# Reading a Greasy Strand with Charged Neighbours: Binder Design on Hfq

How does a small protein hold on to a surface that is oily in one place and charged in the next? That is the problem posed by Hfq, a bacterial RNA-binding protein. The site studied here centres on a strand where Leu51, Met53 and Tyr55 offer nonpolar and aromatic surface, with Phe43 close by. Around them sit charged and polar groups: Arg35, Asp38, Arg50 and His57. The strand's backbone also has hydrogen-bonding groups that a partner can use. A binder has to satisfy all three features at once.

Target: MQLNLQDAFLAALKKEGQVAVIYLAKGVQLKGSIRGFDNFTVFLEDAEGRLNMIYKHSITTVTPSRPMNPAFINEAFGAAPAVRPTAPAGRP

The binder is a minibinder of 89 residues. Its first helix and first strand do most of the touching, helped by the loops beside that strand.

Starting template: SRYERRFARIRDHLRRAVAFLVENDVEPSDFRMRDLDEEEGPLEVVLRGRASRADLARIAELFDAGAFTSLEEIRAAFAAIGVELEEVQ

The predicted pose of the binder on its target:
Amino acid sequence: MQLNLQDAFLAALKKEGQVAVIYLAKGVQLKGSIRGFDNFTVFLEDAEGRLNMIYKHSITTVTPSRPMNPAFINEAFGAAPAVRPTAPAGRP
Amino acid sequence: SRYERRFARIRDHLRRAVAFLVENDVEPSDFRMRDLDEEEGPLEVVLRGRASRADLARIAELFDAGAFTSLEEIRAAFAAIGVELEEVQ
Repeated sequence: MQLNLQDAFLAALKKEGQVAVIYLAKGVQLKGSIRGFDNFTVFLEDAEGRLNMIYKHSITTVTPSRPMNPAFINEAFGAAPAVRPTAPAGRP
Repeated sequence: SRYERRFARIRDHLRRAVAFLVENDVEPSDFRMRDLDEEEGPLEVVLRGRASRADLARIAELFDAGAFTSLEEIRAAFAAIGVELEEVQ
């Protein structure tokens, strides 16, 4: 599969606006809303409005605060053929 | 050298952070950059204080122009707009 599953998941979390928990190395965790991301980083805003820029390679796990709807899972995996099989969408 | 790679890491982190703040018109009172890459060691940098988008855009232009050759210069540029740069580790 050529999908960037992490990015699809982050995009779904950002679109829903739901709160997520990002786990980093050494047991560090950050809770907040995904405000954006690029190929290398994730921007998370906590409840106090403080913004964290986190490098993706530092992330061990991203956990939604509520279960993901199966439709969003299908959107992350099954919608890729509808996107453009002939042109990359910025995915490595 | 290790110092040169660390400076480049911090410069890149700050350039990316400032670009995001300018693009999204965000003025946080505390902005933290976290990079726990074990190969280069943990790095955590904090920007404290508020600054206008115009001031941040000027900083972004300096990054784009390659104007900074040391952390002292970057720190001074942020200090001039009321933002404290702190290295946590």

Structures and outcomes alike are computed: each verdict is a prediction model's opinion of the interface, not a laboratory measurement. Each design changes the current template, which is replaced only when a swap is predicted to improve it.

## The binder's strand and the loop that follows

Does it matter which positive residue sits at binder position 32? The swap is Arg32→Lys. Arg32 lies in the strand, and its backbone hydrogen-bonds with the backbone of the target's Leu51 and Met53. The lysine design is less likely to bind, by the model, so the template stays. No trustworthy placement emerges for Lys32. Charge is kept and the old contacts are all backbone, so they don't explain the loss.

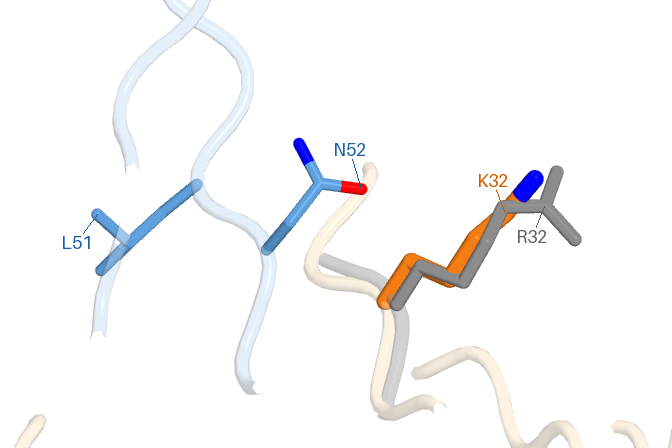
Close-up of Arg32→Lys, with the old side chain gray, the new one orange, and the target's Leu51 and Asn52 blue. The close-ups each come from a single predicted structure, whose polar contacts are dashed; the description keeps to bonds found in a majority of the models.

What if a charge replaces an aromatic ring next door? In Phe31→Glu, the old side chain packs against the target's Phe43, Leu51 and Met53. The design is expected to be a weaker binder, and the template is kept. The model finds no reliable pose for Glu31. The likely reason is polarity: a negative charge is poorly matched to three nonpolar neighbours.

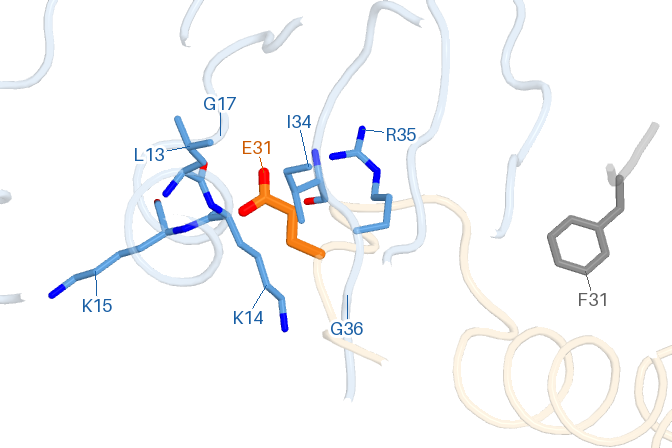
Close-up of Phe31→Glu, laid onto the earlier design's pose, with the target's Leu13, Lys14, Lys15, Gly17, Ile34, Arg35 and Gly36.

And a residue at the margin? Glu38, in the loop after the strand, only grazes the target's Ala25. The swap is Glu38→Ala. Predicted affinity is essentially unchanged, and the template stands. Ala38 makes no lasting contact with the target, which fits a position that had little contact to lose.

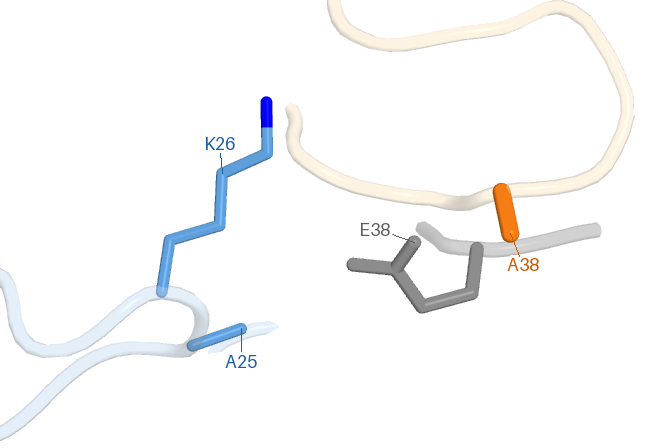
Close-up of Glu38→Ala, with the target's Ala25 and Lys26.

## The helix face

Can a smaller nonpolar side chain stand in for a ring? Phe20, on the first helix, packs against the target's Arg35, Gly36, Phe43 and Leu51, and the swap is Phe20→Leu. This one is expected to reduce affinity, leaving the template as it was. The model offers no dependable pose for Leu20. Leucine is still nonpolar, so the likely loss is the size and aromaticity of the ring.

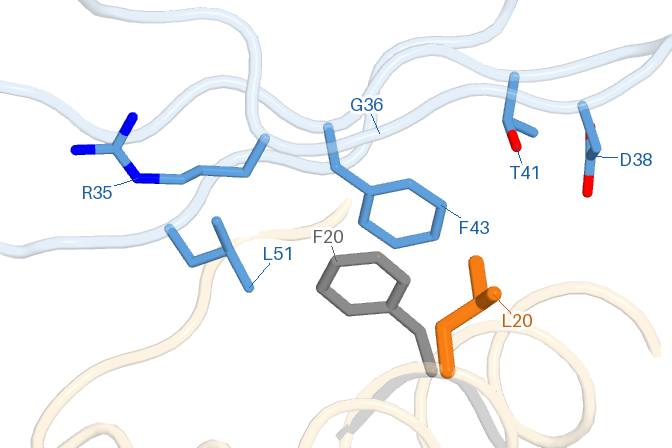
Close-up of Phe20→Leu, laid onto the earlier design's pose, with the target's Arg35, Gly36, Asp38, Thr41, Phe43 and Leu51.

Now consider His13, one turn or more earlier on the same helix. It packs on the target's Met53 and Tyr55 and hydrogen-bonds to Tyr55. What does His13→Ala do, giving up so much? The design is more likely to bind, by the model, and becomes the new template. Ala13 touches Met53 and Tyr55 only lightly, while the binder's Met33 now packs on Tyr55. Perhaps the smaller residue leaves room for that neighbour, though this is an inference.

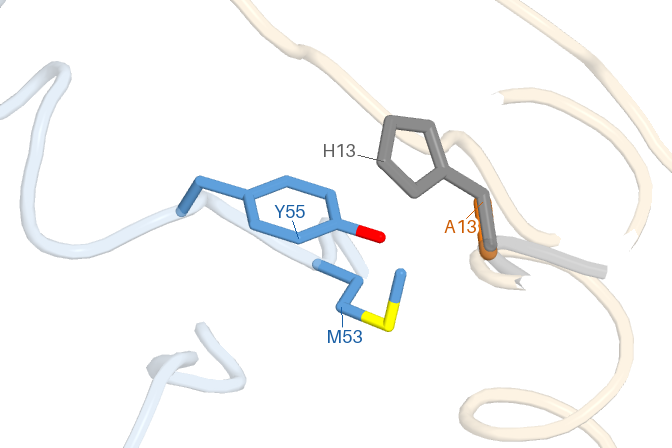
Close-up of His13→Ala, with the target's Met53 and Tyr55.

## From the connecting loop into the strand

Is a loop proline worth keeping for its single contact? Pro28 packs on the target's Leu51, and the swap is Pro28→Asp. The computed verdict barely moves, so the template with Ala13 continues. Asp28 has no steady contact with the target. By inference, the proline's touch on Leu51 adds little to the prediction.

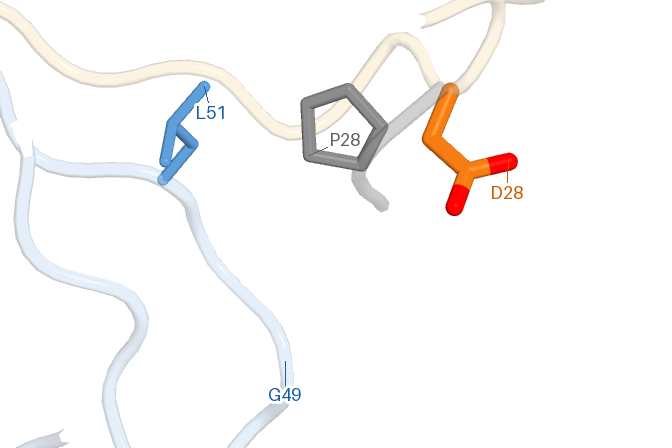
Close-up of Pro28→Asp, with the target's Gly49 and Leu51.

Would a large ring suit the far end of the strand? Asp35 packs on the target's Tyr55 and hydrogen-bonds to His57; the swap is Asp35→Phe. The result is expected to be a weaker binder, and the template is retained. Phe35 grazes Met53 and Tyr55, and the link to His57 is gone. Nearby, the binder's Phe31 loses its packing on Phe43 and Met53, and Met33 loses Tyr55. The likely reason is that phenylalanine cannot replace the acid's polar contact.

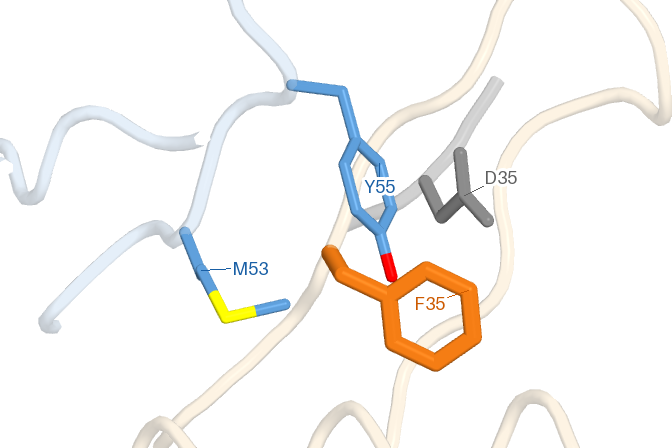
Close-up of Asp35→Phe, with the old binder laid onto the new pose and the target's Met53 and Tyr55.

How particular is the next position about its nonpolar side chain? Leu36 packs on the target's Leu24, and its backbone hydrogen-bonds to Ser58. With Leu36→Met, predicted binding holds level and the template does not change. Met36 packs on both Leu24 and Ser58 and keeps the backbone bond. The binder's Asp12 gains a hydrogen bond to Tyr55, while Met33 loses its packing there. Two nonpolar side chains of similar size plausibly do the same job.

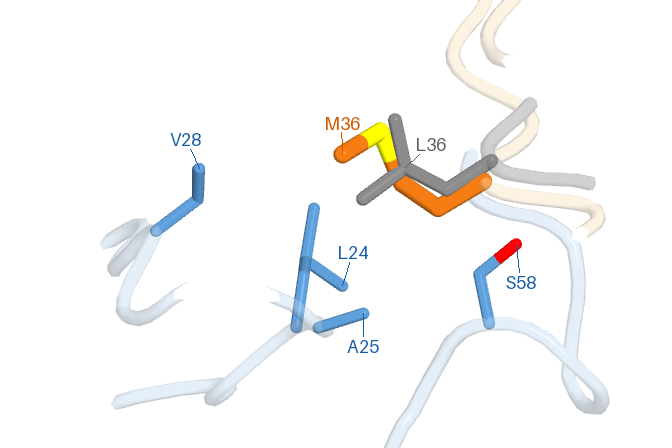
Close-up of Leu36→Met, with the target's Leu24, Ala25, Val28 and Ser58.

## Back to the helix

What happens if an aromatic ring replaces a charge? Arg16 forms a salt bridge with the target's Asp38 and packs on Phe40. The swap is Arg16→Tyr. By the model, this design is less likely to bind, and the template remains. Tyr16 has no pose clear enough to read. Tyrosine could still offer a ring to Phe40, but it lacks the positive charge that pairs with Asp38, which is the likely cost.

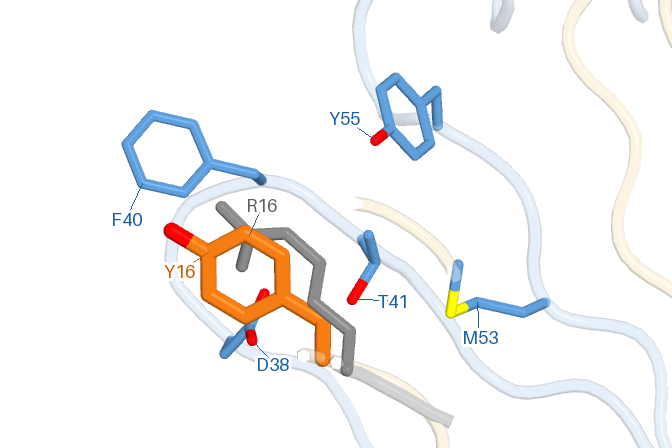
Close-up of Arg16→Tyr, with the target's Asp38, Phe40, Thr41, Met53 and Tyr55.

Can a residue at the edge of contact be made to reach further? Leu21 just brushes the target's Leu51, and the swap is Leu21→Met. It is expected to enhance affinity, so Met21 joins Ala13 in the template. Met21 now packs on Leu51, although the binder's Phe31 gives up its packing on Phe43. Methionine's longer nonpolar side chain probably helps it reach.

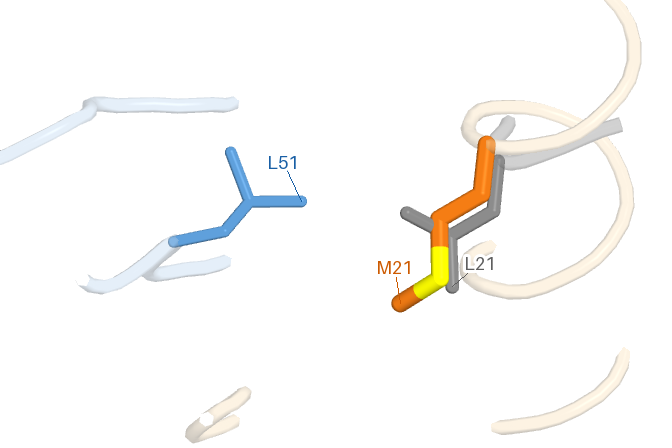
Close-up of Leu21→Met, with the target's Leu51.

## The strand's acid and its nonpolar neighbour

Return to Asp35, which still packs on the target's Tyr55 and hydrogen-bonds to His57. Is its shape enough, without its charge? The swap is Asp35→Asn. The design is predicted to bind less well, and the template is unchanged. Asn35 packs on Ser58 instead, and the hydrogen bond to His57 disappears. Several neighbours also shift: the binder's Met21 loses Leu51, for example, while Phe31 regains Phe43. Since asparagine is close in size to aspartate, the missing negative charge is a likely factor, as it could be with phenylalanine.

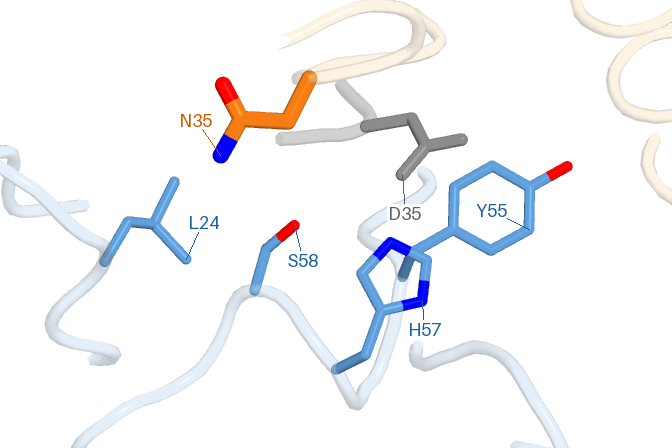
Close-up of Asp35→Asn, with the target's Leu24, Tyr55, His57 and Ser58.

Should position 33 be long and flexible or more compact? Met33 packs on the target's Met53 and Tyr55, and the swap is Met33→Ile. This design is expected to be a stronger binder, and Ile33 enters the template. Ile33 keeps Met53 but gives up Tyr55. Elsewhere on the binder, Arg16 gains Met53, Phe31 gains Phe43 and Asp35 packs on His57, while Met21 loses Leu51. The gains among neighbours may outweigh the losses.

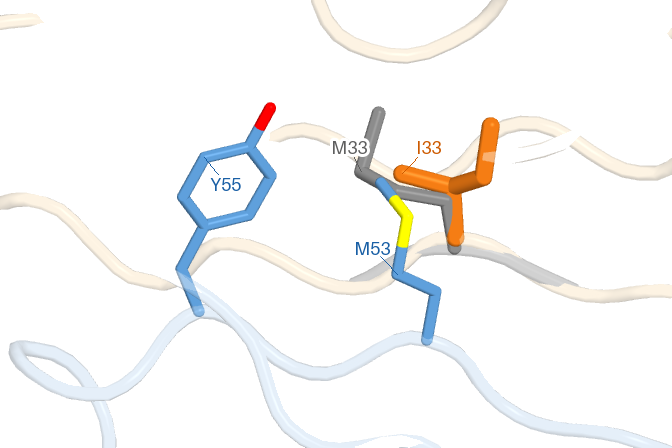
Close-up of Met33→Ile, with the target's Met53 and Tyr55.

## Charge on the helix, charge on the strand

Can a neutral polar group do the work of Arg16? That residue holds its salt bridge to the target's Asp38 and packs on Phe40 and Met53. With Arg16→Gln, affinity is expected to fall, and the template stays put. Gln16 hydrogen-bonds to Asp38 and Thr41 and packs on Thr41 and Met53. So contact with Asp38 survives, but the salt bridge does not. Its loss is the likely reason, and it applies to tyrosine too.

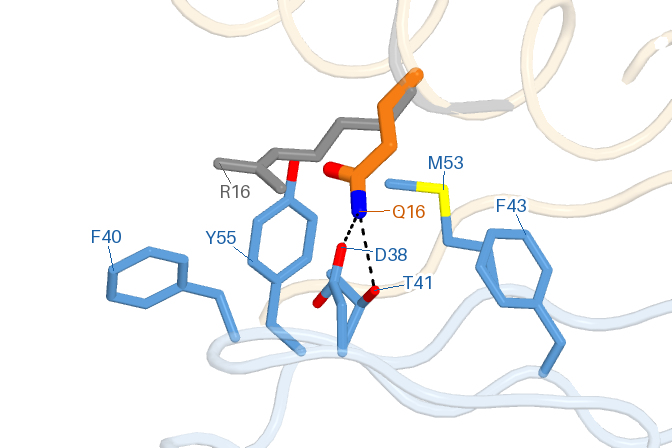
Close-up of Arg16→Gln, with the target's Asp38, Phe40, Thr41, Phe43, Met53 and Tyr55.

Does the length of an acid matter? Asp30 packs on the target's Arg50 and pairs backbone to backbone with Leu51. The swap is Asp30→Glu. The model rates this design more likely to bind, and Glu30 is carried forward. Its own contacts are the same as before, while the binder's Asp35 loses its packing on His57. The negative charge facing Arg50 is kept, but these contacts don't explain the gain.

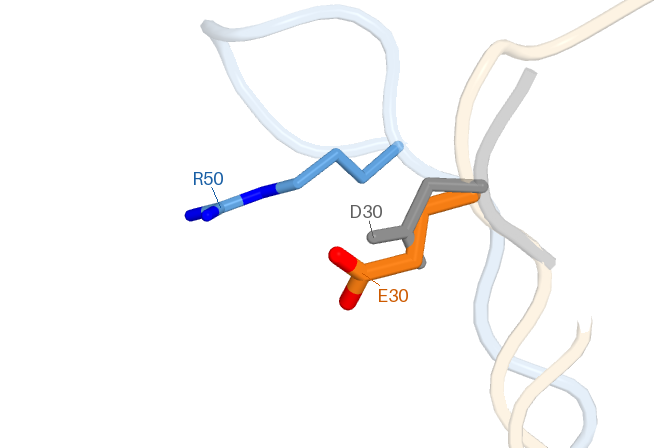
Close-up of Asp30→Glu, with the target's Arg50.

What if the charge at position 34 is reversed? Arg34 packs on the target's Leu30, hydrogen-bonds to Asn52, and pairs through its backbone with Met53 and Tyr55. The swap is Arg34→Glu. It is expected to be a weaker binder, so the template holds. Glu34 keeps only the backbone pairing. The lost side-chain contacts with Leu30 and Asn52 probably matter.

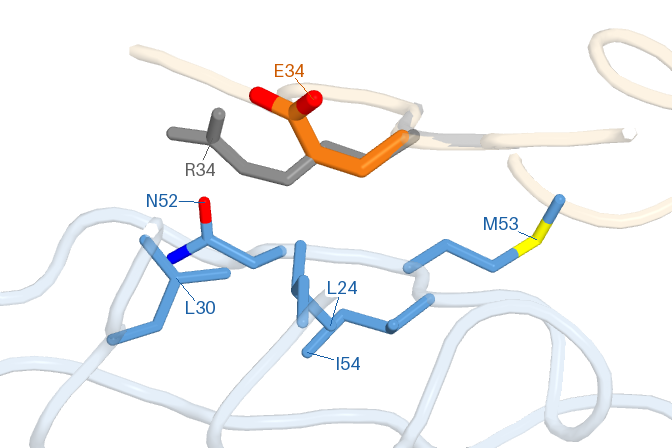
Close-up of Arg34→Glu, with the target's Leu24, Leu30, Asn52, Met53 and Ile54.

Then must position 34 be charged at all? Arg34→Phe tests the same contacts with an aromatic ring. The prediction is about even with the template, which is kept. Phe34 packs on Leu24, Leu30 and Asn52 and retains the backbone pairing, though the binder's Phe20 loses Leu51. Nonpolar packing may make up for the missing hydrogen bond.

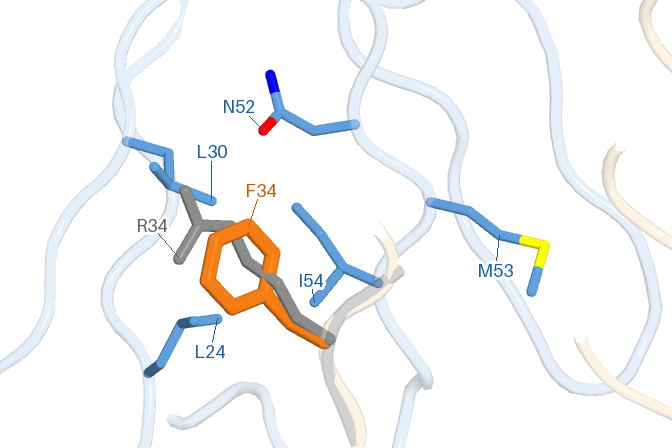
Close-up of Arg34→Phe, with the target's Leu24, Leu30, Asn52, Met53 and Ile54.

The best design overall is therefore the template carrying Ala13, Met21, Glu30 and Ile33. It is predicted to be a far stronger binder than the starting design.

Final design: SRYERRFARIRDALRRAVAFMVENDVEPSEFRIRDLDEEEGPLEVVLRGRASRADLARIAELFDAGAFTSLEEIRAAFAAIGVELEEVQ

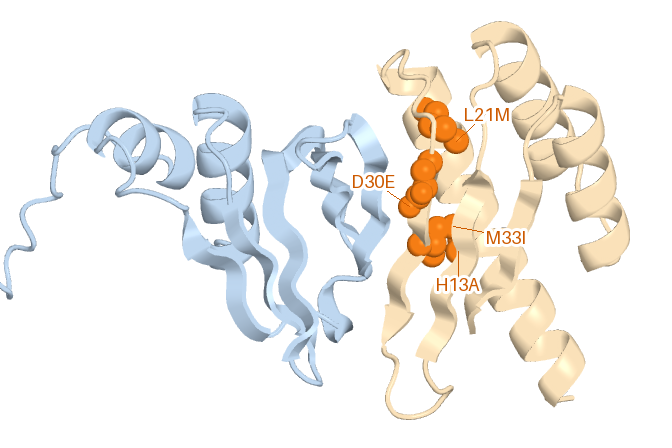
The whole final complex, with the target pale blue, the binder pale orange, and the side chains that differ from the start as orange spheres.

## What this target wants from a binder

The predictions favor a nonpolar core with charges placed around it. Aromatic rings at binder positions 20 and 31 suit the target's Phe43 and Leu51; a smaller residue at 20 or a charge at 31 is best avoided. Position 16 favors arginine to pair with Asp38, since neither neutral replacement holds up. Position 35 favors aspartate, with its hydrogen bond to His57.

Along the strand, backbone pairing with Leu51, Met53 and Tyr55 runs through the final model. Position 32 favors arginine over lysine, for reasons the contacts leave open. Position 34 accepts arginine or phenylalanine, both of which pack on Leu30, but not glutamate. Position 36 accepts leucine or methionine.

The finer gains come from alanine at 13, methionine at 21, isoleucine at 33 and glutamate at 30. Their reasons are less certain: Met21's packing on Leu51, for instance, is absent from the final model. Positions 28 and 38 look tolerant of the swaps tried. A contact, then, is a clue rather than a guarantee: His13 had several, and the model prefers the design without them.